Designing a minibinder for a bacterial stress-response A/B barrel protein

The target is a bacterial stress-response A/B barrel domain-containing protein. Its binding site combines a helical surface with neighboring strands and loops, and the binder is a 91-residue miniprotein with four helices.

Target sequence: MIRHTVAFRLKHEVGSAEETSFLADALVLAKIPSVRNFEQLRQTSPKNDFTVGFSMEFDDQAGYDTYNLHPLHVAFVRDRWMPEVADFLEIDYTRL

Starting binder sequence: SDEEKEKKELKEYIKRFKKAAKKAIKLLKKFIKKNGGKASEEEKKALSILRDILSSLSSKDFDSTADLADELHDLAKDNPEFIPLVKLFSP

Predicted structure:
């Protein structure tokens, strides 16, 4: 099991219509067959400047690779992620 | 101010994606070296795309930046060893 997380900040203000639209469109990532337990999260720690997080799971690396190559992921990256993200940090986990 | 915040966010965007492209070039050069030092046609194409991403970021041509990242992704569909490069630009 791989836990994939991304903390990020958008060019849009927290609570804006633009943030809401971005997060609504990002729900397409949950439709990718290999994605389990997709969550959109508010980042609340004062220790960093990120405002949003995604969390999801894959059964194995093969499922994770299909996510990275999936047409829905590609389209989201091209149409929303690259134009609208200001900064991000990926942290992936496996069980100890 | 709104103008000052937008300028800061643009600089952070450029910095973040330049970092991703530079990491991707470094990884690709490691792959080429590990495989005998001669770049394949696909590796030459990936390197060209990554260099063009850096150039597009420097010129603030962000539509080209996104298109070039999409081209790199298309290349990875037939060349799975390039998936680590694509990951550096995506959620």
């Amino acid at each position: 099991m791989i836990r994939h997380t991304v903390a990020f900040r958008l060019k849009h203000e927290v609570g804006s219509a633009e943030e809401t639209s971005f997060l609504a469109d990002a729900l397409v990532l949950a439709k990718i067959p290999s994605v389990r337990n997709f969550e959109q999260l508010r980042q609340t720690s004062p220790k960093n400047d990120f405002t949003v997080g995604f969390s999801m799971e894959f059964d194995d690396q093969a499922g994770y690779d299909t996510y990275n190559l999936h047409p829905l992921h590609v389209a989201f990256v091209r149409d929303r992620w690259m134009p609208e993200v200001a900064d991000f940090l990926e942290i992936d986990y496996t069980r100890l | 101010s709104d103008e000052e915040k937008e300028k800061k966010e643009l600089k952070e965007y450029i910095k973040r994606f330049k970092k991703a492209a530079k990491k991707a070039i470094k990884l690709l050069k490691k792959f080429i070296k590990k495989n005998g030092g001669k770049a394949s046609e696909e590796e030459k194409k990936a390197l060209s795309i990554l260099r063009d991403i850096l150039s597009s970021l420097s010129s603030k041509d962000f539509d080209s930046t996104a298109d070039l990242a999409d081209e790199l992704h298309d290349l990875a569909k037939d060349n799975p060893e390039f998936i680590p490069l694509v990951k550096l630009f995506s959620p």

The helical part of the site runs from target Tyr64 to Trp81. Beside it lie target Met82, in a loop, and target Arg9, Phe88 and Glu90, on strands. All structures and changes in binding described here are computed, and none has been checked by experiment. Each mutant carries replacements in the binder and is compared with its parent, the best design so far.

1. What do Y13W, R16L, A76R and F89L do together? Binder Tyr13 rests against target Lys11 and Met82, Arg16 against target Phe88, and Ala76 grazes target Leu69, while the backbone of Phe89 hydrogen-bonds to target Trp81. Predicted binding is greatly reduced, and the starting design remains the parent. The mutant cannot be placed reliably on the target, so its contacts offer no explanation.

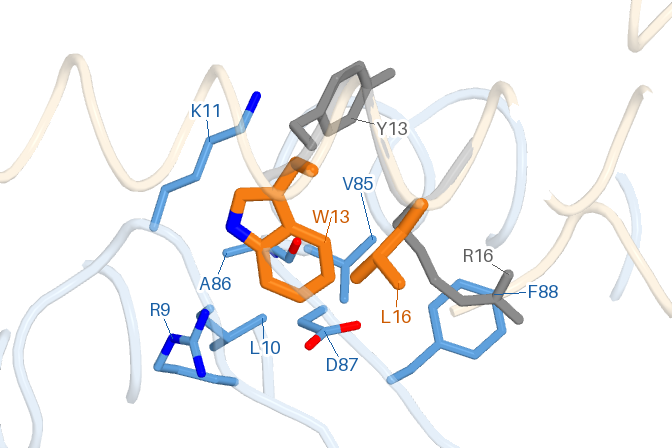
Y13W and R16L are laid onto the parent's pose near target Lys11, Val85 and Phe88, with old side chains gray, new ones orange and target residues blue. Dashes in these pictures mark polar contacts in a single prediction; the text goes by what most predictions agree on, which may be fewer bonds.

2. How does L88Q fare? Binder Leu88, on helix 4, only brushes target Phe88. Computed binding goes up, and this mutant becomes the parent. The glutamine is just as peripheral, while binder His73 loses its contact with target Leu69 and its hydrogen bond to the backbone of target Asn68. These contacts do not explain the gain.

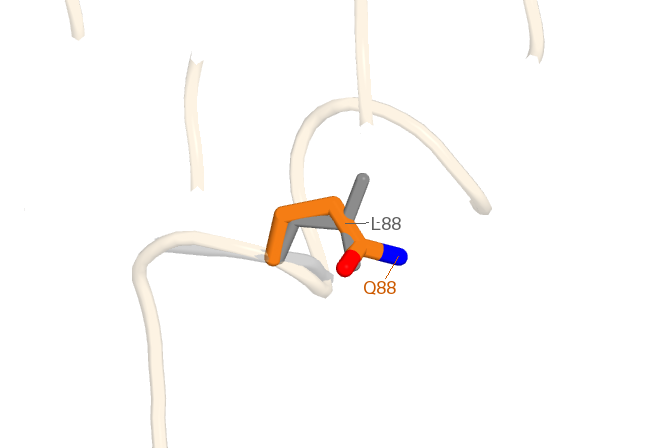
L88Q is shown with no target residue close enough to draw.

3. What follows from Y13F, A66Y, D67Y and I83V? Binder Tyr13 meets target Lys11 and Met82, Ala66 grazes target Arg78 and Met82, Asp67 forms a salt bridge with that arginine, and Ile83 covers target Asp65, Asn68 and Leu69. Predicted binding is essentially unchanged, so the parent stays. The new Tyr66 reaches target Met82 and Pro83, but the salt bridge disappears and the shorter Val83 gives up target Asp65. Gains and losses may cancel.

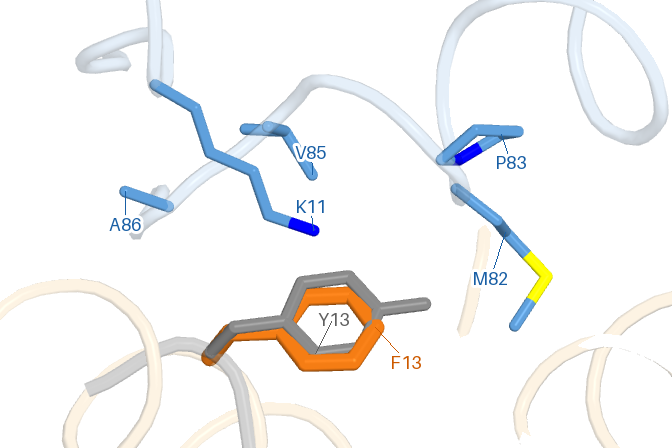
Y13F is shown beside target Lys11, Met82 and Ala86.

4. What happens with Y13L, R16I, A69I and P91L? Binder Tyr13 and Ala69 both contact target Met82, and Arg16 contacts target Phe88. Pro91, the binder's last residue, nestles among target His73, Phe76 and Trp81. The mutant is a far poorer predicted binder and is dropped. No dependable model of the complex emerges, and the loss cannot be assigned to one replacement.

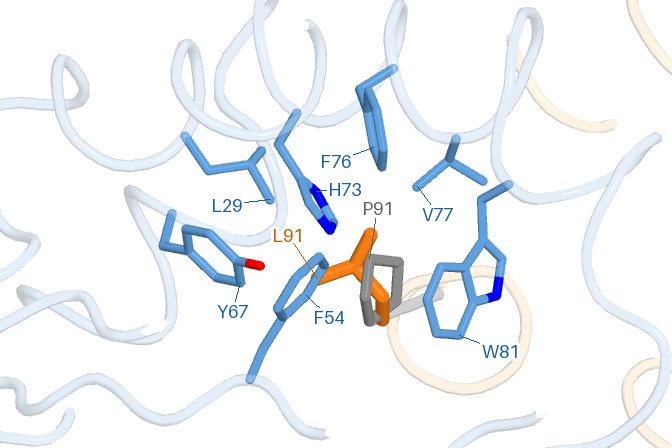
P91L is shown among target Tyr67, His73, Phe76 and Trp81.

5. How does the binder respond to R16L, A69V, H73F and K87R? Binder Arg16 lies against target Phe88 and bonds to its backbone, Ala69 meets target Met82, and binder His73 meets target Val74. Binder Lys87 contacts target Tyr64 and Asn68 and pairs with target Asp92. Predicted binding is greatly improved, and all four replacements are carried forward. Binder Phe73 now spans target His73, Val74 and Val77, Leu16 lies along target Asp87 and Phe88, and Val69 stays on target Met82. Binder Arg87 hydrogen-bonds to target Tyr64 and Asn68 and pairs with target Glu90. Broader nonpolar contact and arginine's capacity for hydrogen bonding may both help, though their shares cannot be separated.

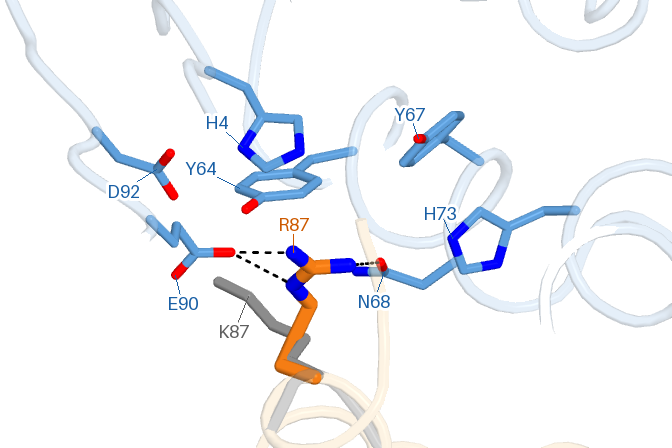
K87R is shown with target Tyr64, Asn68, Glu90 and Asp92.

6. What is the effect of E12V, F17V, D70R and F73M? Binder Glu12 and Asp70 form salt bridges with target Arg9 and Arg78, respectively. Binder Phe17 contacts target Met82, Val85 and Phe88, and Phe73 covers target His73, Val74 and Val77. Computed binding goes down sharply, and the parent is kept. Those salt bridges vanish, Val17 keeps only target Met82, and Met73 loses target His73. Placing an arginine against target Arg78 may also add repulsion.

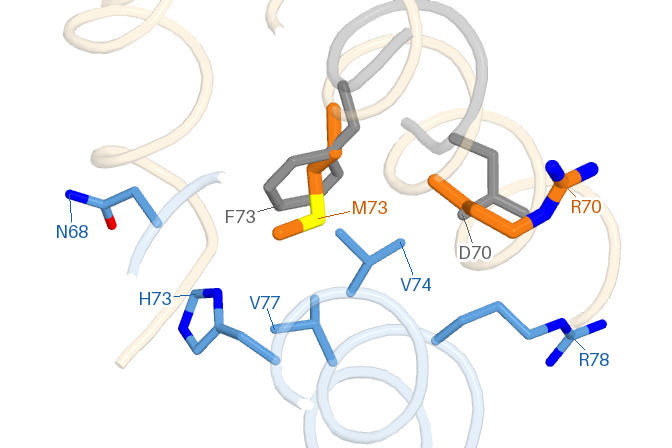
F73M and D70R are shown near target His73, Val74, Val77 and Arg78.

7. What does I83Q do alone? Binder Ile83, on helix 4, sits against target Asp65, Asn68 and Leu69. Predicted binding is greatly reduced, so isoleucine stays. The glutamine still reaches the same residues and even hydrogen-bonds to target Asn68. A branched nonpolar side chain probably suits the surface beside target Leu69 better, since a new hydrogen bond need not repay the cost of taking an amide out of water.

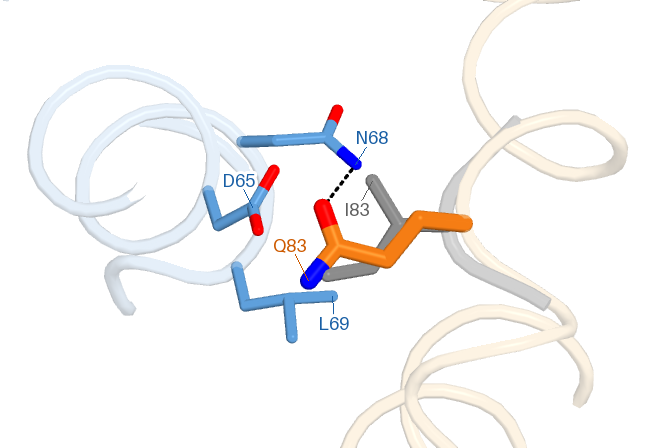
I83Q is shown against target Asp65, Asn68 and Leu69.

8. And what about S90L? Binder Ser90, in the terminal loop, lightly touches target His73, Val77, Trp81 and Phe88. This mutant is a much poorer predicted binder and is set aside. Its position on the target is uncertain, but leucine may be too bulky for the space around the binder's tail.

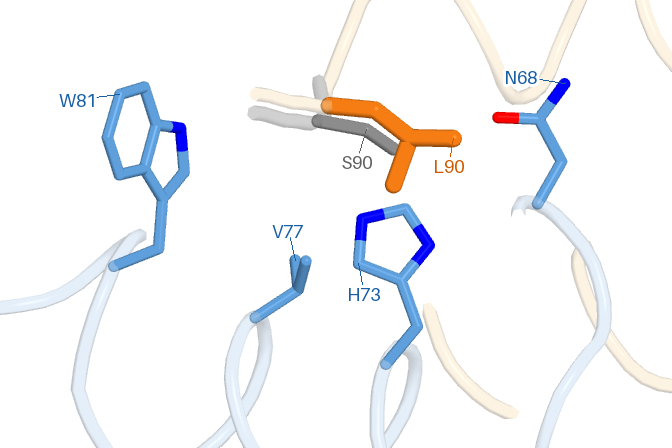
S90L is shown near target His73, Val77 and Trp81.

9. What comes of P91Y? Binder Pro91 fits against target His73, Phe76 and Trp81, and its backbone hydrogen-bonds to target His4, Tyr67 and His73. Computed binding goes down steeply, and proline is retained. With no trustworthy bound arrangement, the reason is tentative: a large ring with a polar tip may fit poorly where compact proline sits.

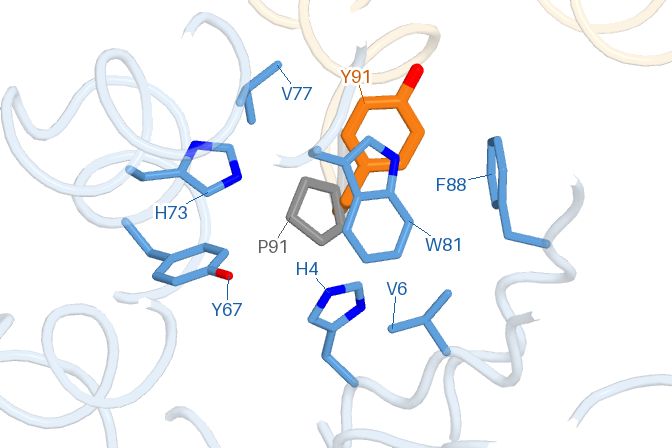
P91Y is shown with target His4, Tyr67, His73 and Trp81.

10. How do Y13F, D67L, D70L and R87K play out? Binder Tyr13 now only skims the target, Asp67 and Asp70 pair with target Arg78, and Arg87 bonds to target Tyr64, Asn68 and Glu90. Predicted binding is about the same, and the parent stays. Binder Leu67 makes no lasting contact, Leu70 leans on target Arg78, and Lys87 pairs with target Glu90 and Asp92. The salt bridges to target Arg78 seem dispensable, at least in this combination.

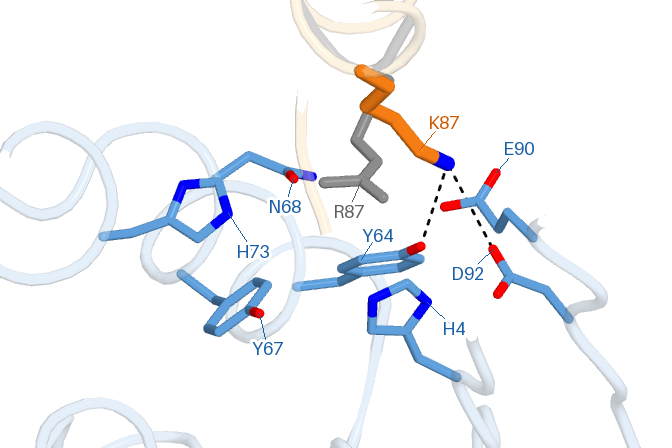
R87K is shown with target Tyr64, Asn68, Glu90 and Asp92.

11. What does P91F change? Binder Pro91 sets its ring among target His73, Phe76 and Trp81 while its backbone bonds to target His4, Tyr67 and His73. Predicted binding is reduced, and the replacement is not kept. Phenylalanine reaches further, to target Val6, Leu29 and Phe54, but the backbone bonds to the histidines are lost, and binder Phe73 leaves target His73. The seating of the tail may matter more than added nonpolar contact.

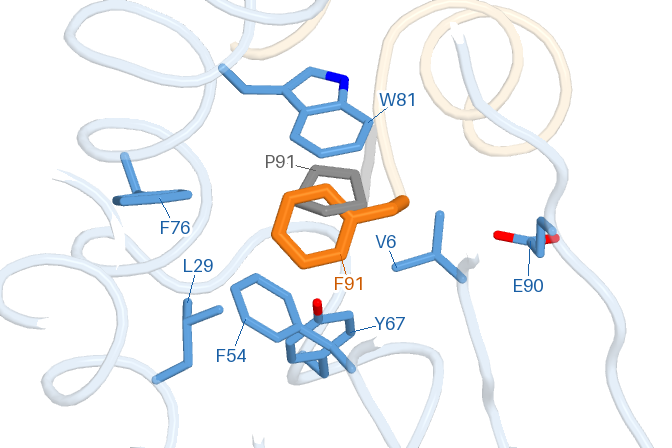
P91F is shown among target Val6, Leu29, Phe54, Phe76 and Trp81.

12. Where does F17N lead? Binder Phe17, on helix 1, lies against target Met82, Val85 and Phe88. The mutant is a better predicted binder and becomes the parent. Asparagine merely grazes target Met82, binder Ala66 eases off target Arg78, and binder Phe89 loses its backbone bond to target Trp81. The contacts do not account for the improvement, but the aromatic ring appears unnecessary here.

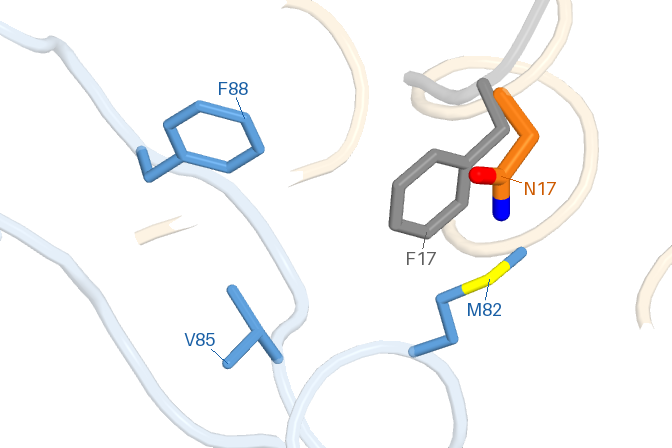
F17N is shown beside target Met82, Val85 and Phe88.

13. What results from F62L, D70I, F73K and P91F? Binder Phe62 has no lasting target contact, Asp70 pairs with target Arg78, Phe73 covers target His73, Val74 and Val77, and Pro91 sits by target Phe76 and Trp81. Computed binding goes far down, leaving the parent in place. No reliable complex is obtained. P91F was already unfavorable alone, and lysine on a largely nonpolar patch may add to the cost.

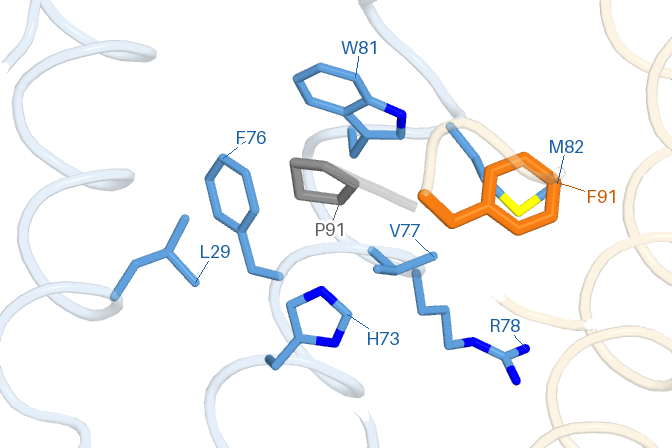
P91F is laid onto the parent's pose near target His73, Phe76 and Trp81.

14. How do Y13L, L16K and F73I fare? Binder Tyr13 contacts target Met82, Leu16 contacts target Val85, Asp87 and Phe88, and Phe73 spans target His73, Val74 and Val77. Predicted binding is reduced, and the parent stands. Binder Leu13 shifts to target Pro83, Glu84 and Val85, and Lys16 hydrogen-bonds to the backbone of target Trp81, Met82 and Val85, but Ile73 holds only target Val74. The lost aromatic coverage may outweigh the new bonds.

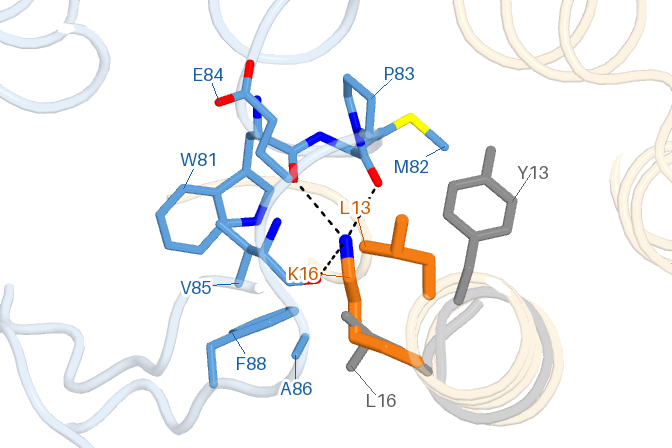
L16K and Y13L are shown with target Trp81, Met82, Pro83, Val85 and Phe88.

15. What do Y13L, A66E and Q88I bring? Binder Tyr13 rests on target Met82, while Ala66 and Gln88 brush target Arg78 and Phe88, respectively. The result is a far poorer predicted binder, which is discarded. Binder Leu13 again moves to target Pro83 through Val85, and Ile88 stays peripheral. Binder Glu66 meets target Arg78 but also approaches target Asp79, and binder Asp67 loses its salt bridge. Repulsion between the acids is one plausible contributor.

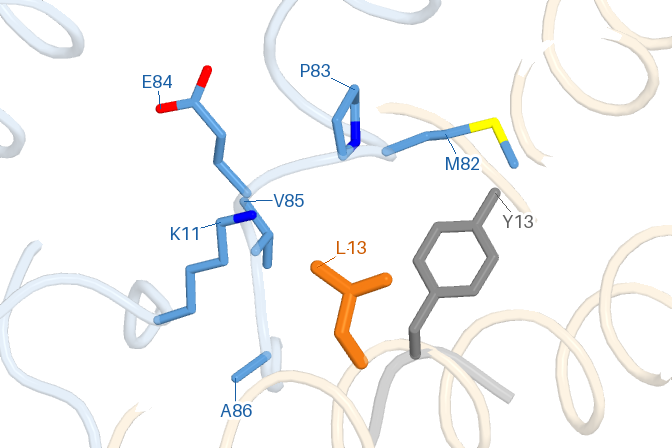
Y13L is shown near target Met82, Pro83, Glu84 and Val85.

16. What happens when D70F, R87K and P91F are combined? Binder Asp70 pairs with target Arg78, Arg87 bonds to target Tyr64, Asn68 and Glu90, and the Pro91 backbone bonds to target His4, Tyr67 and His73. Predicted binding is strongly reduced, and none is kept. The new phenylalanines make broad nonpolar contacts, but the salt bridges to target Arg78 and the hydrogen bonds to target Tyr67, Asn68 and His73 disappear. As with P91F alone, bulk seems a poor substitute for a well-seated tail.

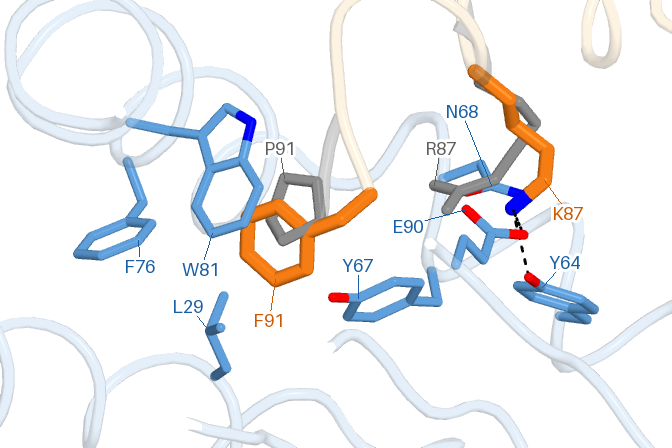
P91F and R87K are shown with target Tyr64, Asn68, Phe76, Trp81 and Glu90.

17. What is the effect of E42A? Binder Glu42, on helix 2, makes no persistent contact with the target. Predicted binding is effectively unchanged, and the parent is retained. Alanine does not engage the target either, which probably explains the indifference.

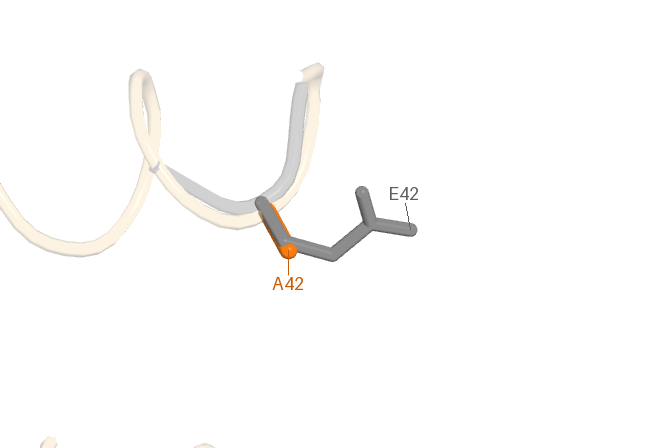
E42A is shown with no target residue within drawing range.

18. What follows from Y13F, E43D and A66I? Binder Tyr13 lies on target Met82, Glu43 is outside the interface, and Ala66 just reaches target Arg78. Computed binding goes up, and the mutant becomes the parent. Binder Ile66 fits against target Arg78, Met82 and Pro83, whereas Phe13 only skims target Met82 and Asp43 stays uninvolved. Binder Phe89 regains its bond to target Trp81, though Asp67 loses its salt bridge and Pro91 its bond to target His4. The added nonpolar contact at position 66 is a plausible cause, but it is not tested alone.

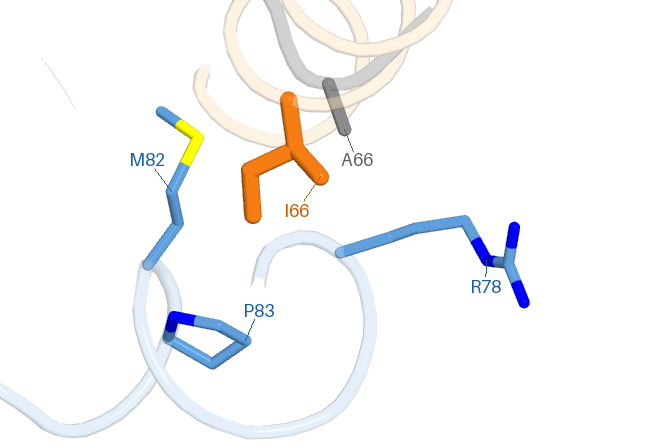
A66I is shown against target Arg78, Met82 and Pro83.

19. How does the binder respond to L16Y, F73S and S90A? Binder Leu16 lies along target Asp87 and Phe88, Phe73 covers target His73, Val74 and Val77, and Ser90 also meets target Val77. Predicted binding is greatly reduced, so the parent stays. Binder Ala90 preserves its contact, but Tyr16 keeps only target Phe88 and Ser73 only target Val74. Hydrogen bonds to target Asn68 and Trp81 are lost elsewhere. Shrinking the side chain at binder position 73 probably contributes.

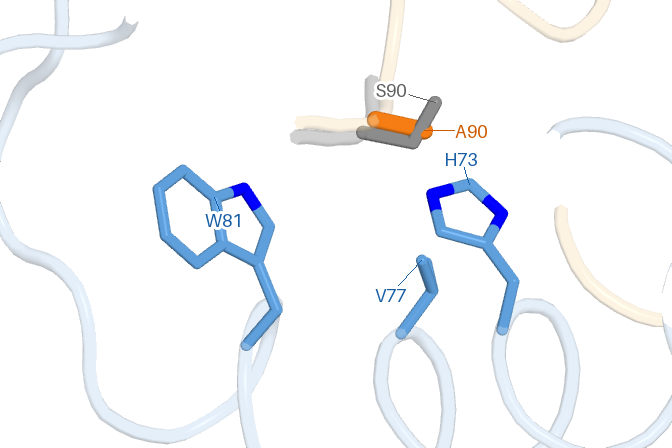
S90A is shown near target His73, Val77 and Trp81.

The best design overall is mutant 18, a far better predicted binder than the start, with a confidently modelled interface. It carries Y13F, R16L, F17N, E43D, A66I, A69V, H73F, K87R and L88Q.

Final binder sequence: SDEEKEKKELKEFIKLNKKAAKKAIKLLKKFIKKNGGKASEEDKKALSILRDILSSLSSKDFDSTIDLVDELFDLAKDNPEFIPLVRQFSP

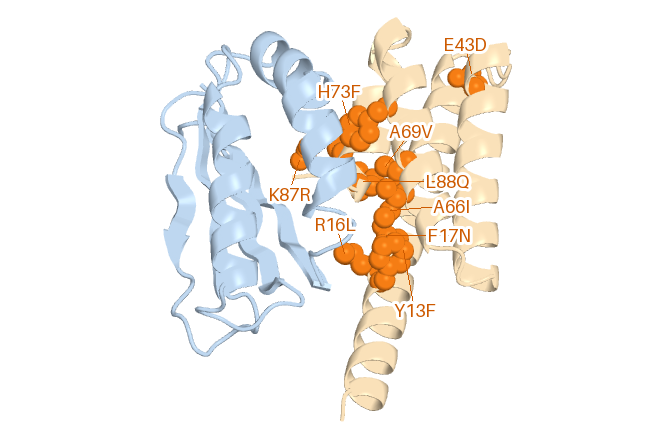
The whole final complex is shown with the target pale blue, the binder pale orange and side chains that differ from the start as orange spheres.

What does this target want from a binder? The clearest evidence concerns helix 4 and the tail. The predictions favor a branched nonpolar residue at binder position 83 beside target Leu69, a small residue at 90, and proline at 91, with its ring against target Phe76 and Trp81 and its backbone bonded to target Tyr67 and His73. They also favor binder Asn17 and Gln88 over the original hydrophobic residues, for reasons the contacts leave open.

Other preferences come from combined replacements and are less certain. On helix 3, the predictions favor binder Phe73 across target His73, Val74 and Val77, with nonpolar Ile66 and Val69 around target Met82. On helix 1, the favored design sets Leu16 against target Phe88 and pairs Glu12 with target Arg9. A positive side chain at binder position 87 complements target Glu90, and binder Asp70 pairs with target Arg78, although leucine is tolerated there in one combination.

The predictions argue against glutamine at binder position 83, leucine at 90 and aromatic rings at 91. More tentatively, they disfavor an acid at 66, a positive charge at 70 and loss of the ring at 73. Additional contacts alone do not guarantee better predicted binding to this target.